The target is a histidine phosphatase family protein from Halobacteria archaeon AArc-m2/3/4.

Target sequence: MSTVVVVRHGETAWTRDGRVQGWAPVPLTERGRTQARRTGDYLATAFEIDRLVSSDLLRCFETASLVGERLDPAVRFRTDPAWRERDFGLYQGLADRTIDEVLRPRLESDASGPNPAPESGPGPLIENARGESWVDVHRRVLEAWASLVDSLEGETVAIVTHTGPITNLLAEIEGLDPADPAAVPCDVGSVHVVDVDTDAGPRVVRQNVLEHLRR

Starting minibinder: MTKKDMKIGRKIFRYMYEAGEGDEEAAKKAIELIKKNKDNEELGSTLLSAFYAYANNEITYNYVEKYLKKAKKFDDEGADKVLKKLEEKKKKQ

A model of the two together, with the target as the first chain:
Amino acid sequence: MSTVVVVRHGETAWTRDGRVQGWAPVPLTERGRTQARRTGDYLATAFEIDRLVSSDLLRCFETASLVGERLDPAVRFRTDPAWRERDFGLYQGLADRTIDEVLRPRLESDASGPNPAPESGPGPLIENARGESWVDVHRRVLEAWASLVDSLEGETVAIVTHTGPITNLLAEIEGLDPADPAAVPCDVGSVHVVDVDTDAGPRVVRQNVLEHLRR
Amino acid sequence: MTKKDMKIGRKIFRYMYEAGEGDEEAAKKAIELIKKNKDNEELGSTLLSAFYAYANNEITYNYVEKYLKKAKKFDDEGADKVLKKLEEKKKKQ
């Protein structure tokens, strides 16, 4: 039996203001740093973490750094770009409520492609101006998950990542619709726990844990 | 990567963000930390991976390039090394 603890990064100015972040390098707020420290205290008390893995984007790296300060010095840390949020391309910085349809993680049908062009039109700069599709995110996250699961030897691993990866992973494990906003709630600073049994496979045993953030 | 490395990386990331917002003193501090840690391969790999992601579209590329150009005003070989790698990635696109 192995355990994987999945953590959403702490508050940033853009999560607070409801703006699409994707791969933008927005740092944690002071409240976000406090959330990360409390998450680290919770993880250190509730689990025996052996490895700490993080998205390499600033908000996750900052969260993981602060979490890691609370953990046993023997805990190994690395970053893995597979755990990044969806690259939202030119939508990054826009108010999320104005593009709700693009934000829903639909894996089938017409919504599976990269972002449509914004109404203002994109600059012509790069081939990935529209970012990733939800199918792209789903593929890379589940590949990283499968590789992690294959490496587990009765370990407890903490992963610091983003809403997109969390909702897609947990929905896949539980057979839920990731596009349904009620299916996998994932608040800032939340903790999610997956038990991995060699025979029975993964099972979500706790979801959207927030009690460590209340004071 | 060690807890010390993570703390250093966090400082570099924060200073780089502040430099991109126009803080020239933050640019100097970021360069100093990058130079001091130039032989740390894991930290360097993490920074390059993140900067490549940030440079992958027009908005985030301009932010990273703006920061590094300000950092270069303080004559830092480390900033030049990162800029060169970013340009190599940009050309491959």
């Amino acid at each position: 039996m192995s355990t994987v603890v999945v953590v959403r990064h702490g508050e940033t100015a853009w999560t607070r203001d409801g703006r699409v972040q994707g791969w933008a390098p927005v740092p944690l707020t002071e409240r976000g740093r406090t959330q990360a420290r409390r998450t680290g205290d919770y993880l250190a008390t509730a689990f025996e973490i052996d490895r700490l893995v993080s998205s390499d984007l600033l908000r996750c790296f900052e969260t993981a750094s602060l979490v890691g300060e609370r953990l046993d010095p023997a805990v190994r840390f690395r970053t893995d770009p597979a755990w990044r949020e969806r690259d939202f391309g030119l939508y990054q910085g826009l108010a999320d409520r104005t593009i709700d349809e693009v934000l829903r993680p639909r894996l089938e049908s017409d919504a599976s492609g990269p972002n449509p062009a914004p109404e203002s039109g994109p600059g012509p700069l790069i081939e990935n101006a529209r970012g990733e599709s939800w199918v792209d995110v789903h593929r890379r996250v589940l590949e990283a998950w499968a590789s992690l699961v294959d490496s587990l030897e009765g370990e407890t691993v903490a992963i610091v990542t983003h809403t997109g990866p969390i909702t897609n992973l947990l929905a896949e494990i539980e057979g839920l619709d990731p596009a349904d906003p009620a299916a996998v709630p994932c608040d800032v600073g939340s903790v999610h726990v997956v038990d991995v049994d060699t025979d029975a496979g993964p099972r979500v045993v706790r979801q959207n844990v927030l009690e460590h953030l209340r004071r | 990567m060690t807890k010390k490395d993570m703390k250093i990386g966090r400082k570099i990331f924060r200073y780089m963000y502040e430099a991109g917002e126009g803080d020239e003193e933050a640019a100097k501090k970021a360069i100093e930390l990058i130079k001091k840690n130039k032989d740390n391969e894991e930290l360097g790999s993490t920074l390059l991976s993140a900067f490549y992601a940030y440079a992958n579209n027009e908005i985030t590329y301009n932010y990273v390039e703006k920061y590094l150009k300000k950092a270069k005003k303080f004559d830092d070989e480390g900033a030049d090394k990162v800029l060169k790698k970013l340009e190599e990635k940009k050309k491959k696109q």

Every structure and binding outcome here is computed, and none has been measured.

The first variant makes two swaps in the binder, T46Q and N57R. T46 rests against target F61 and T79 and hydrogen bonds to T79, while N57 only grazes the target around D87 and Q92. Predicted binding is much weaker, and no reliable complex emerges. Glutamine may be too long for threonine's spot, but either swap could be responsible.

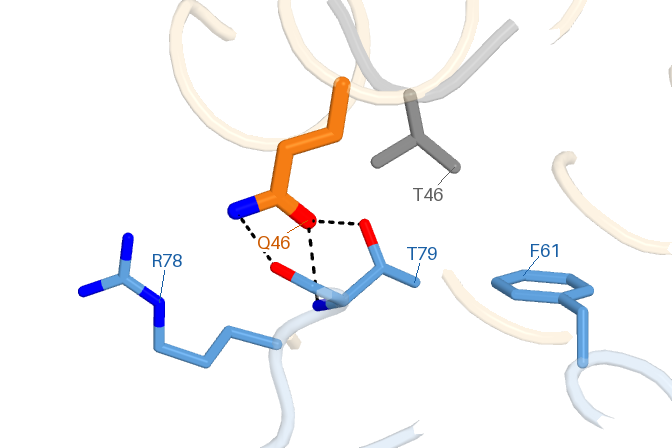
T46Q beside target F61, R78 and T79, with the old side chain gray, the new one orange and the target's residues blue. These views use one predicted model apiece and draw its polar contacts as dashes; the discussion ignores those that don't recur across predictions.

Again from the starting sequence, A50S and I59K change a helix 3 alanine lying against target D56 and a helix 4 isoleucine touching target L90. This is a better predicted binder and becomes the working design. S50 hydrogen bonds to the backbone of target D56, and K59 has no lasting contact. A hydroxyl that adds a bond with little bulk is a plausible explanation, though the swaps are not tested separately.

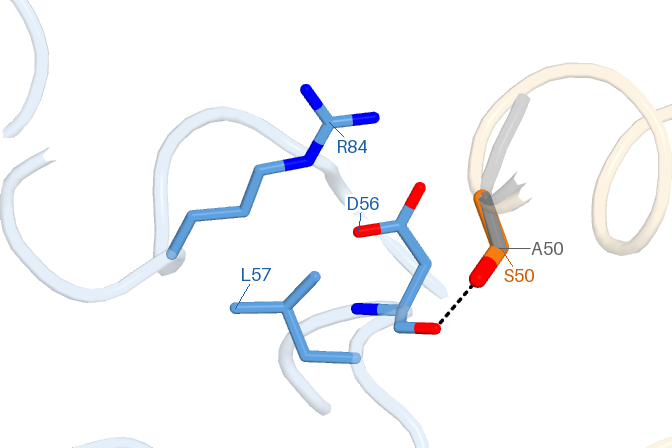
A50S with target D56, L57 and R84.

Next come K7M and Y54Q. Binder K7 just brushes target S65, and binder Y54 sits on target P25 and hydrogen bonds to the backbone of target L58. Predicted binding is essentially unchanged, so the working design stays. M7 is equally peripheral, and Q54 keeps both of tyrosine's interactions while reaching target L57. Glutamine seems able to stand in for the ring here.

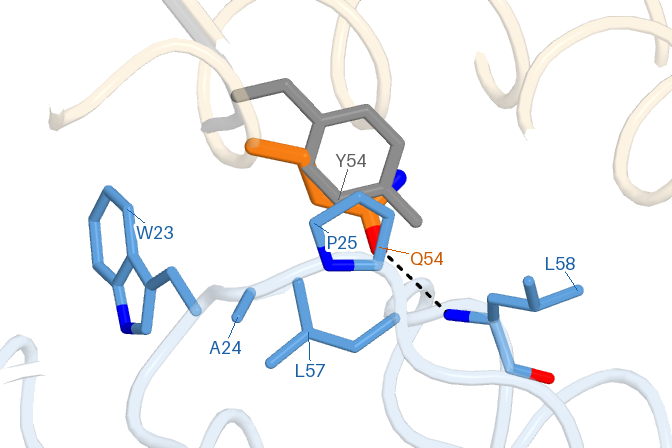
Y54Q with target W23, A24, P25, L57 and L58.

A53D replaces a binder alanine lying against target W23, and N57Q lengthens a loop residue that skims target G89, Q92 and I126. The pair gives a poorer predicted binder. The new contacts look attractive: D53 forms a salt bridge with target R84, and Q57 touches target W23 and hydrogen bonds to D87 and Q92. However, the binder shifts position, so they may come at the expense of the overall fit.

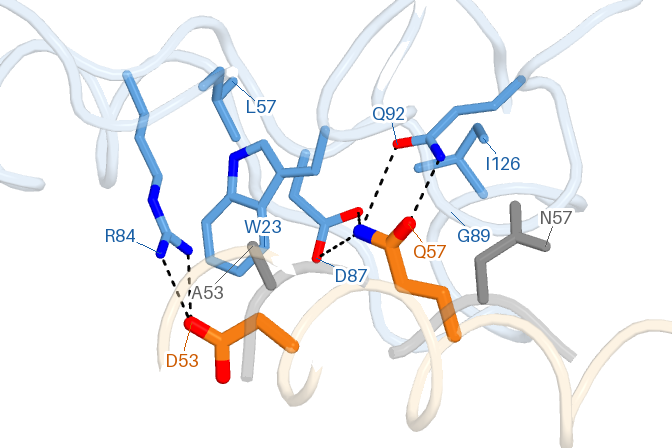
N57Q and A53D among target W23, R84, D87 and Q92.

F13E changes a helix 1 ring that leans on target L58 and F61, together with A55F at a loop position with no consistent contact. Predicted binding is far weaker, with no trustworthy pose. Putting a carboxylate against that hydrophobic patch is probably costly, although the added bulk at binder position 55 could also matter.

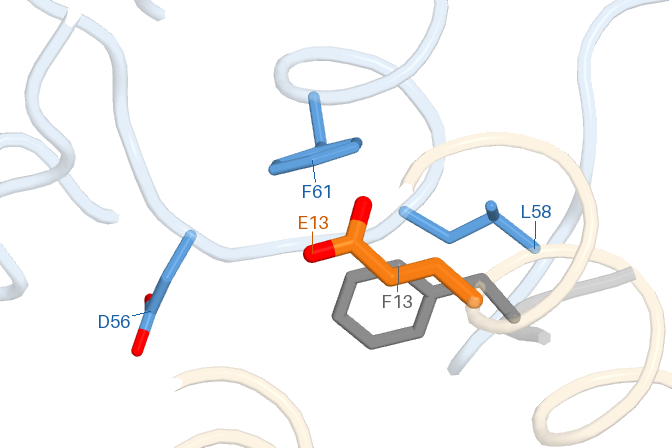
F13E laid onto the earlier design's pose, with target D56, L58 and F61.

E42H and A55K both alter binder residues that lack a steady hold on the target. The result is a much poorer predicted binder that cannot be placed with confidence. Contacts don't explain this. The shift toward positive charge or a disturbance of the binder's own fold might.

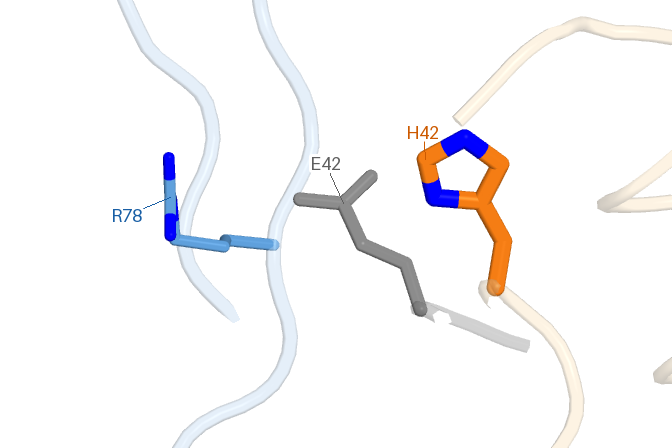
E42H near target R78.

In the Y17R and N56S variant, the outgoing tyrosine covers target P25 and P27, and the outgoing asparagine touches target W23. Predicted binding is again far weaker, without a dependable complex. Aromatic rings stack well on prolines, so losing binder Y17 is a reasonable suspect, but N56S may contribute.

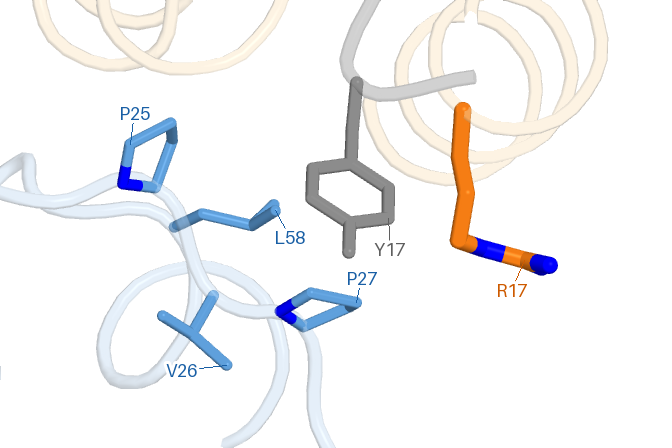
Y17R with target P25, V26, P27 and L58.

S50Y and E58Y put tyrosines in place of the binder serine bonded to target D56's backbone and a glutamate that grazes target I126. This makes a far poorer predicted binder. Y50 lies against target L58 with the backbone bond gone, and Y58 hardly reaches target P25. Position 50 likely has room only for something small.

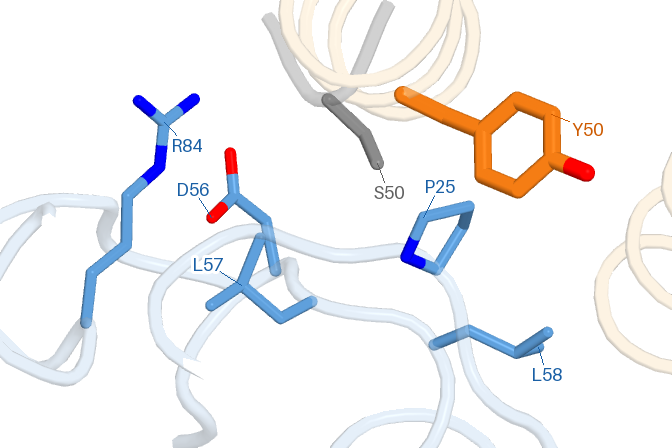
S50Y with target P25, D56, L57, L58 and R84.

R10Y comes with A55S, whose alanine has no regular target partner. Binder R10 lies along target E62, S65 and L66, hydrogen bonds to S65 and forms a salt bridge with E69. Predicted binding is weaker. Y10 touches target F61, E62 and S65 but makes neither polar interaction, and S55 stays unengaged. This acidic stretch of target helix appears to suit arginine better.

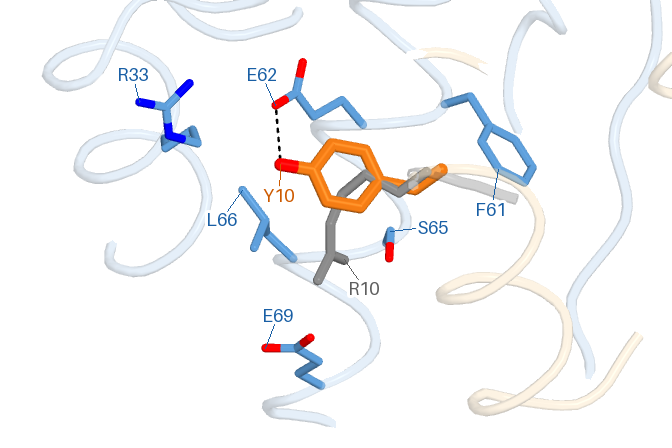
R10Y with target F61, E62, S65, L66 and E69.

Y17L revisits the binder ring over target P25 and P27. It is paired with Q93D at the binder's C-terminus, where glutamine touches target I126 and E127 and bonds to the E127 backbone. The variant is a poorer predicted binder. L17 still meets both prolines, and D93 now forms a salt bridge with target R130. Leucine may cover the prolines less well than a flat ring, or the rearranged tail may be the cost.

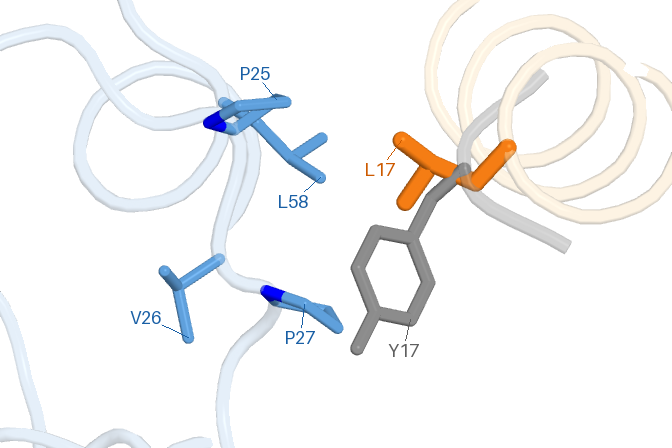
Y17L with target P25, V26, P27 and L58.

With F13Q and K89F, the binder exchanges the phenylalanine on target L58 and F61 and a lysine that barely reaches target E127. Predicted binding comes out weaker. Q13 keeps L58 but loses F61, F89 touches target P124, and binder S50 loses its backbone bond. As with glutamate, a polar residue at 13 seems a poor match for the hydrophobic patch.

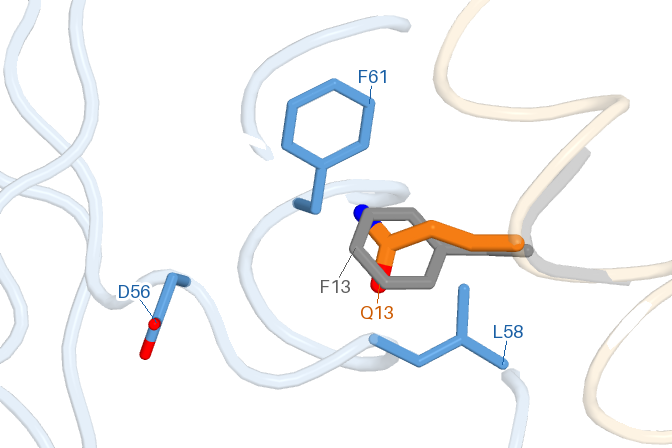
F13Q with target D56, L58 and F61.

T60S and Y63F each trim a helix 4 residue, and neither holds a steady target contact in the working design. Predicted binding is much stronger, and this becomes the new working design, carrying A50S and I59K along. F63 settles on target P25, while S60 makes no lasting contact. Elsewhere, binder M6, R10 and Y17 pick up target A64, F61 and V26, respectively, though binder T46 leaves F61 and binder S49 loses its bonds to target D56 and R84. Removing the tyrosine hydroxyl may let the ring sit closer and reseat the interface, but T60S could share the credit.

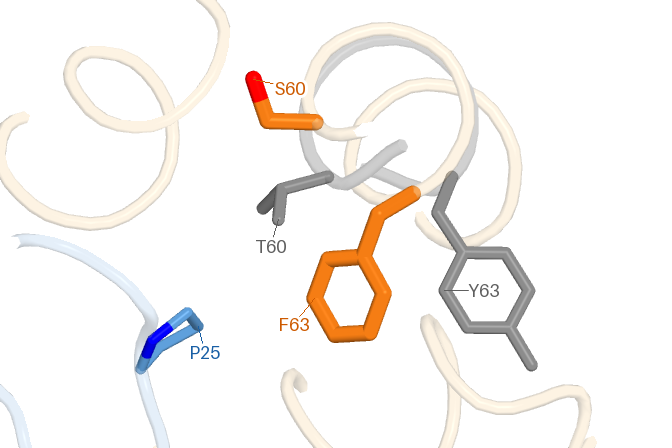
Y63F and T60S with target P25.

A53K and Y54L change neighboring binder residues, the alanine on target W23 and the tyrosine now spanning target W23, A24 and P25. The variant is a far poorer predicted binder. K53 pairs with target D56 but comes close to the positive R84, and L54 keeps only P25. The binder moves, and helix 1 loses contacts with target G68, F61 and V26. Charge repulsion and reduced coverage of the W23 loop are both plausible causes.

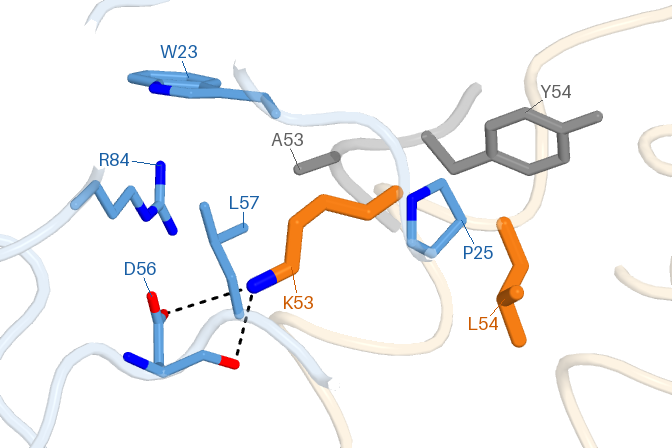
A53K and Y54L with target W23, P25, D56, L57 and R84, the old binder laid onto the new pose.

Binder M6 nestles against target A64, S65 and F77, and binder E58 touches target L125. Swapping them as M6P and E58V makes predicted binding far weaker, leaving no credible pose. Proline lacks methionine's reach and tends to disrupt helices, which could account for it, though the valine's effect is unknown.

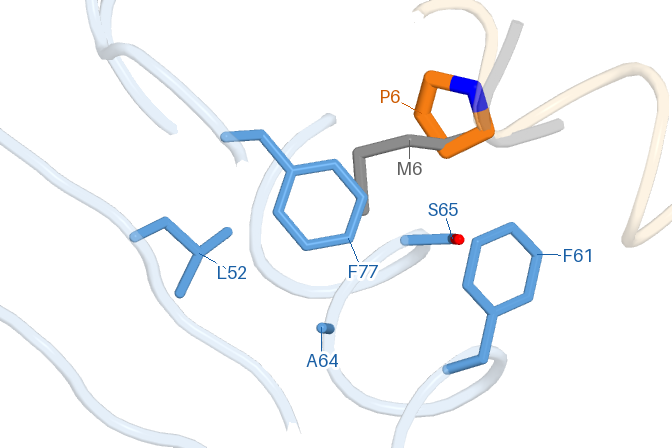
M6P with target F61, A64, S65 and F77.

K7H changes a binder lysine at the fringe of target S65 and E69, while A53E changes the alanine on target W23. Together they yield a poorer predicted binder. H7 remains marginal, E53 leaves W23 for a salt bridge with target R84, and binder R10 loses its bond to target S65. Aspartate, lysine and glutamate at 53 have each made a salt bridge in a variant with weaker predicted binding. That suggests small size matters more than charge pairing there, although each had a companion swap.

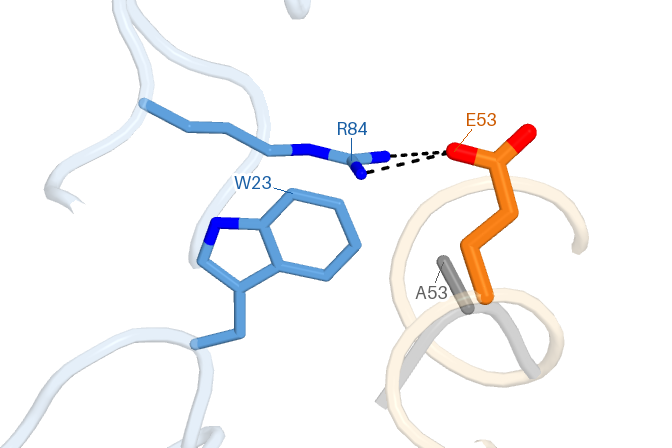
A53E with target W23 and R84.

M6T and L47W alter the binder methionine on target A64, S65 and F77 and the binder leucine on target F61. Predicted binding is much weaker, and the model finds no convincing arrangement. Threonine, like proline, may be too short to fill methionine's place, and tryptophan may crowd F61.

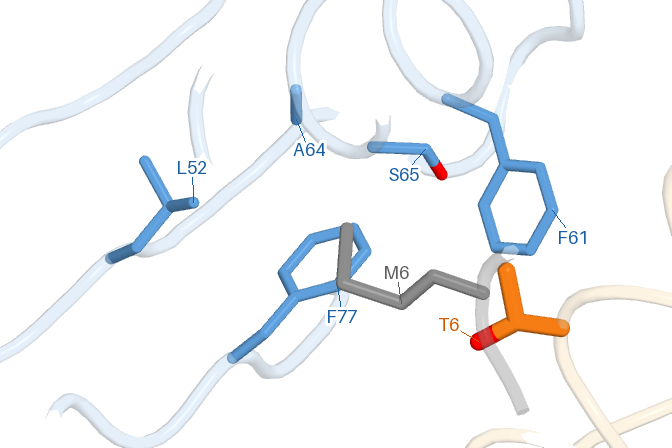
M6T with target F61, A64, S65 and F77.

R14D is combined with N56K. Binder R14 touches target P27, bonds to the L28 backbone and forms a salt bridge with E62, despite lying near target R33. Binder N56 hydrogen bonds to target D87. This is a much poorer predicted binder, with no reliable pose. Aspartate would be too short for arginine's contacts and would likely repel E62, and lysine may not reproduce the asparagine's bond.

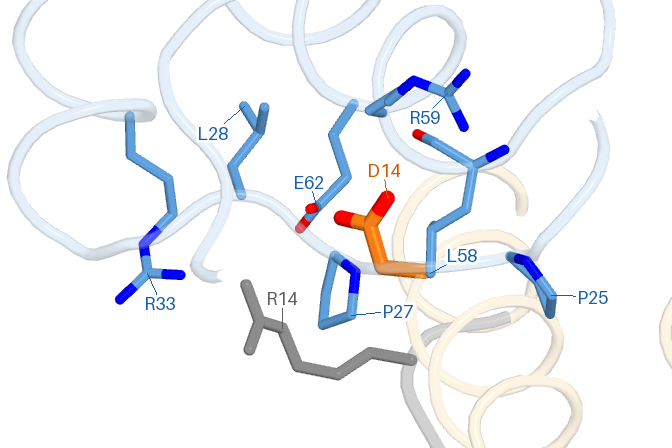
R14D laid onto the earlier design's pose, with target P27, L28, R33 and E62.

The best design overall carries A50S, I59K, T60S and Y63F. It is a far better predicted binder than the start, and its interface is modelled with confidence.

Final sequence: MTKKDMKIGRKIFRYMYEAGEGDEEAAKKAIELIKKNKDNEELGSTLLSSFYAYANNEKSYNFVEKYLKKAKKFDDEGADKVLKKLEEKKKKQ

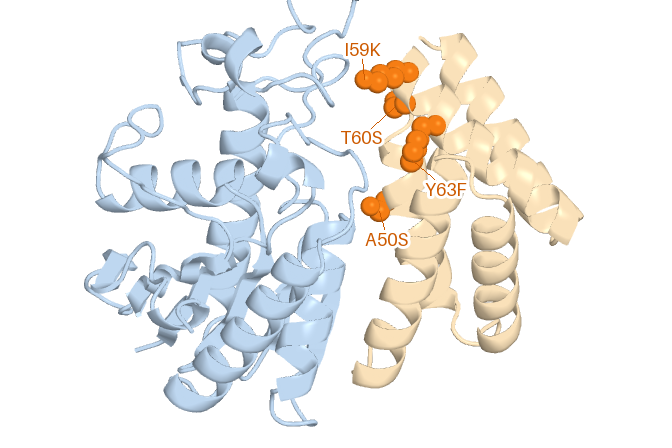
The whole final complex, with the target pale blue, the binder pale orange and side chains that differ from the start as orange spheres.

Since every variant changes two residues, the position-by-position preferences are inferences. On helix 1, the predictions favor a long hydrophobic residue at 6 against target A64 and F77, arginines at 10 and 14 for target E69 and E62, phenylalanine at 13 by target L58, and tyrosine at 17 across target P25 to P27.

On helix 3, they favor keeping T46 on target T79 and L47 on target F61, with a small serine at 50 for the target D56 backbone and alanine at 53 against target W23. Binder position 54 appears to accept tyrosine or glutamine. Beyond that helix, they favor asparagine at 56 for target D87 and phenylalanine at 63 on target P25, alongside serine at 60.

The predictions argue against polar residues at 13, short ones at 6, an acid at 14, bulk at 50 and charge at 53. They also counsel leaving the binder's 55 to 57 loop alone, since every variant that changes it has weaker predicted binding, even when it gains hydrogen bonds or a salt bridge.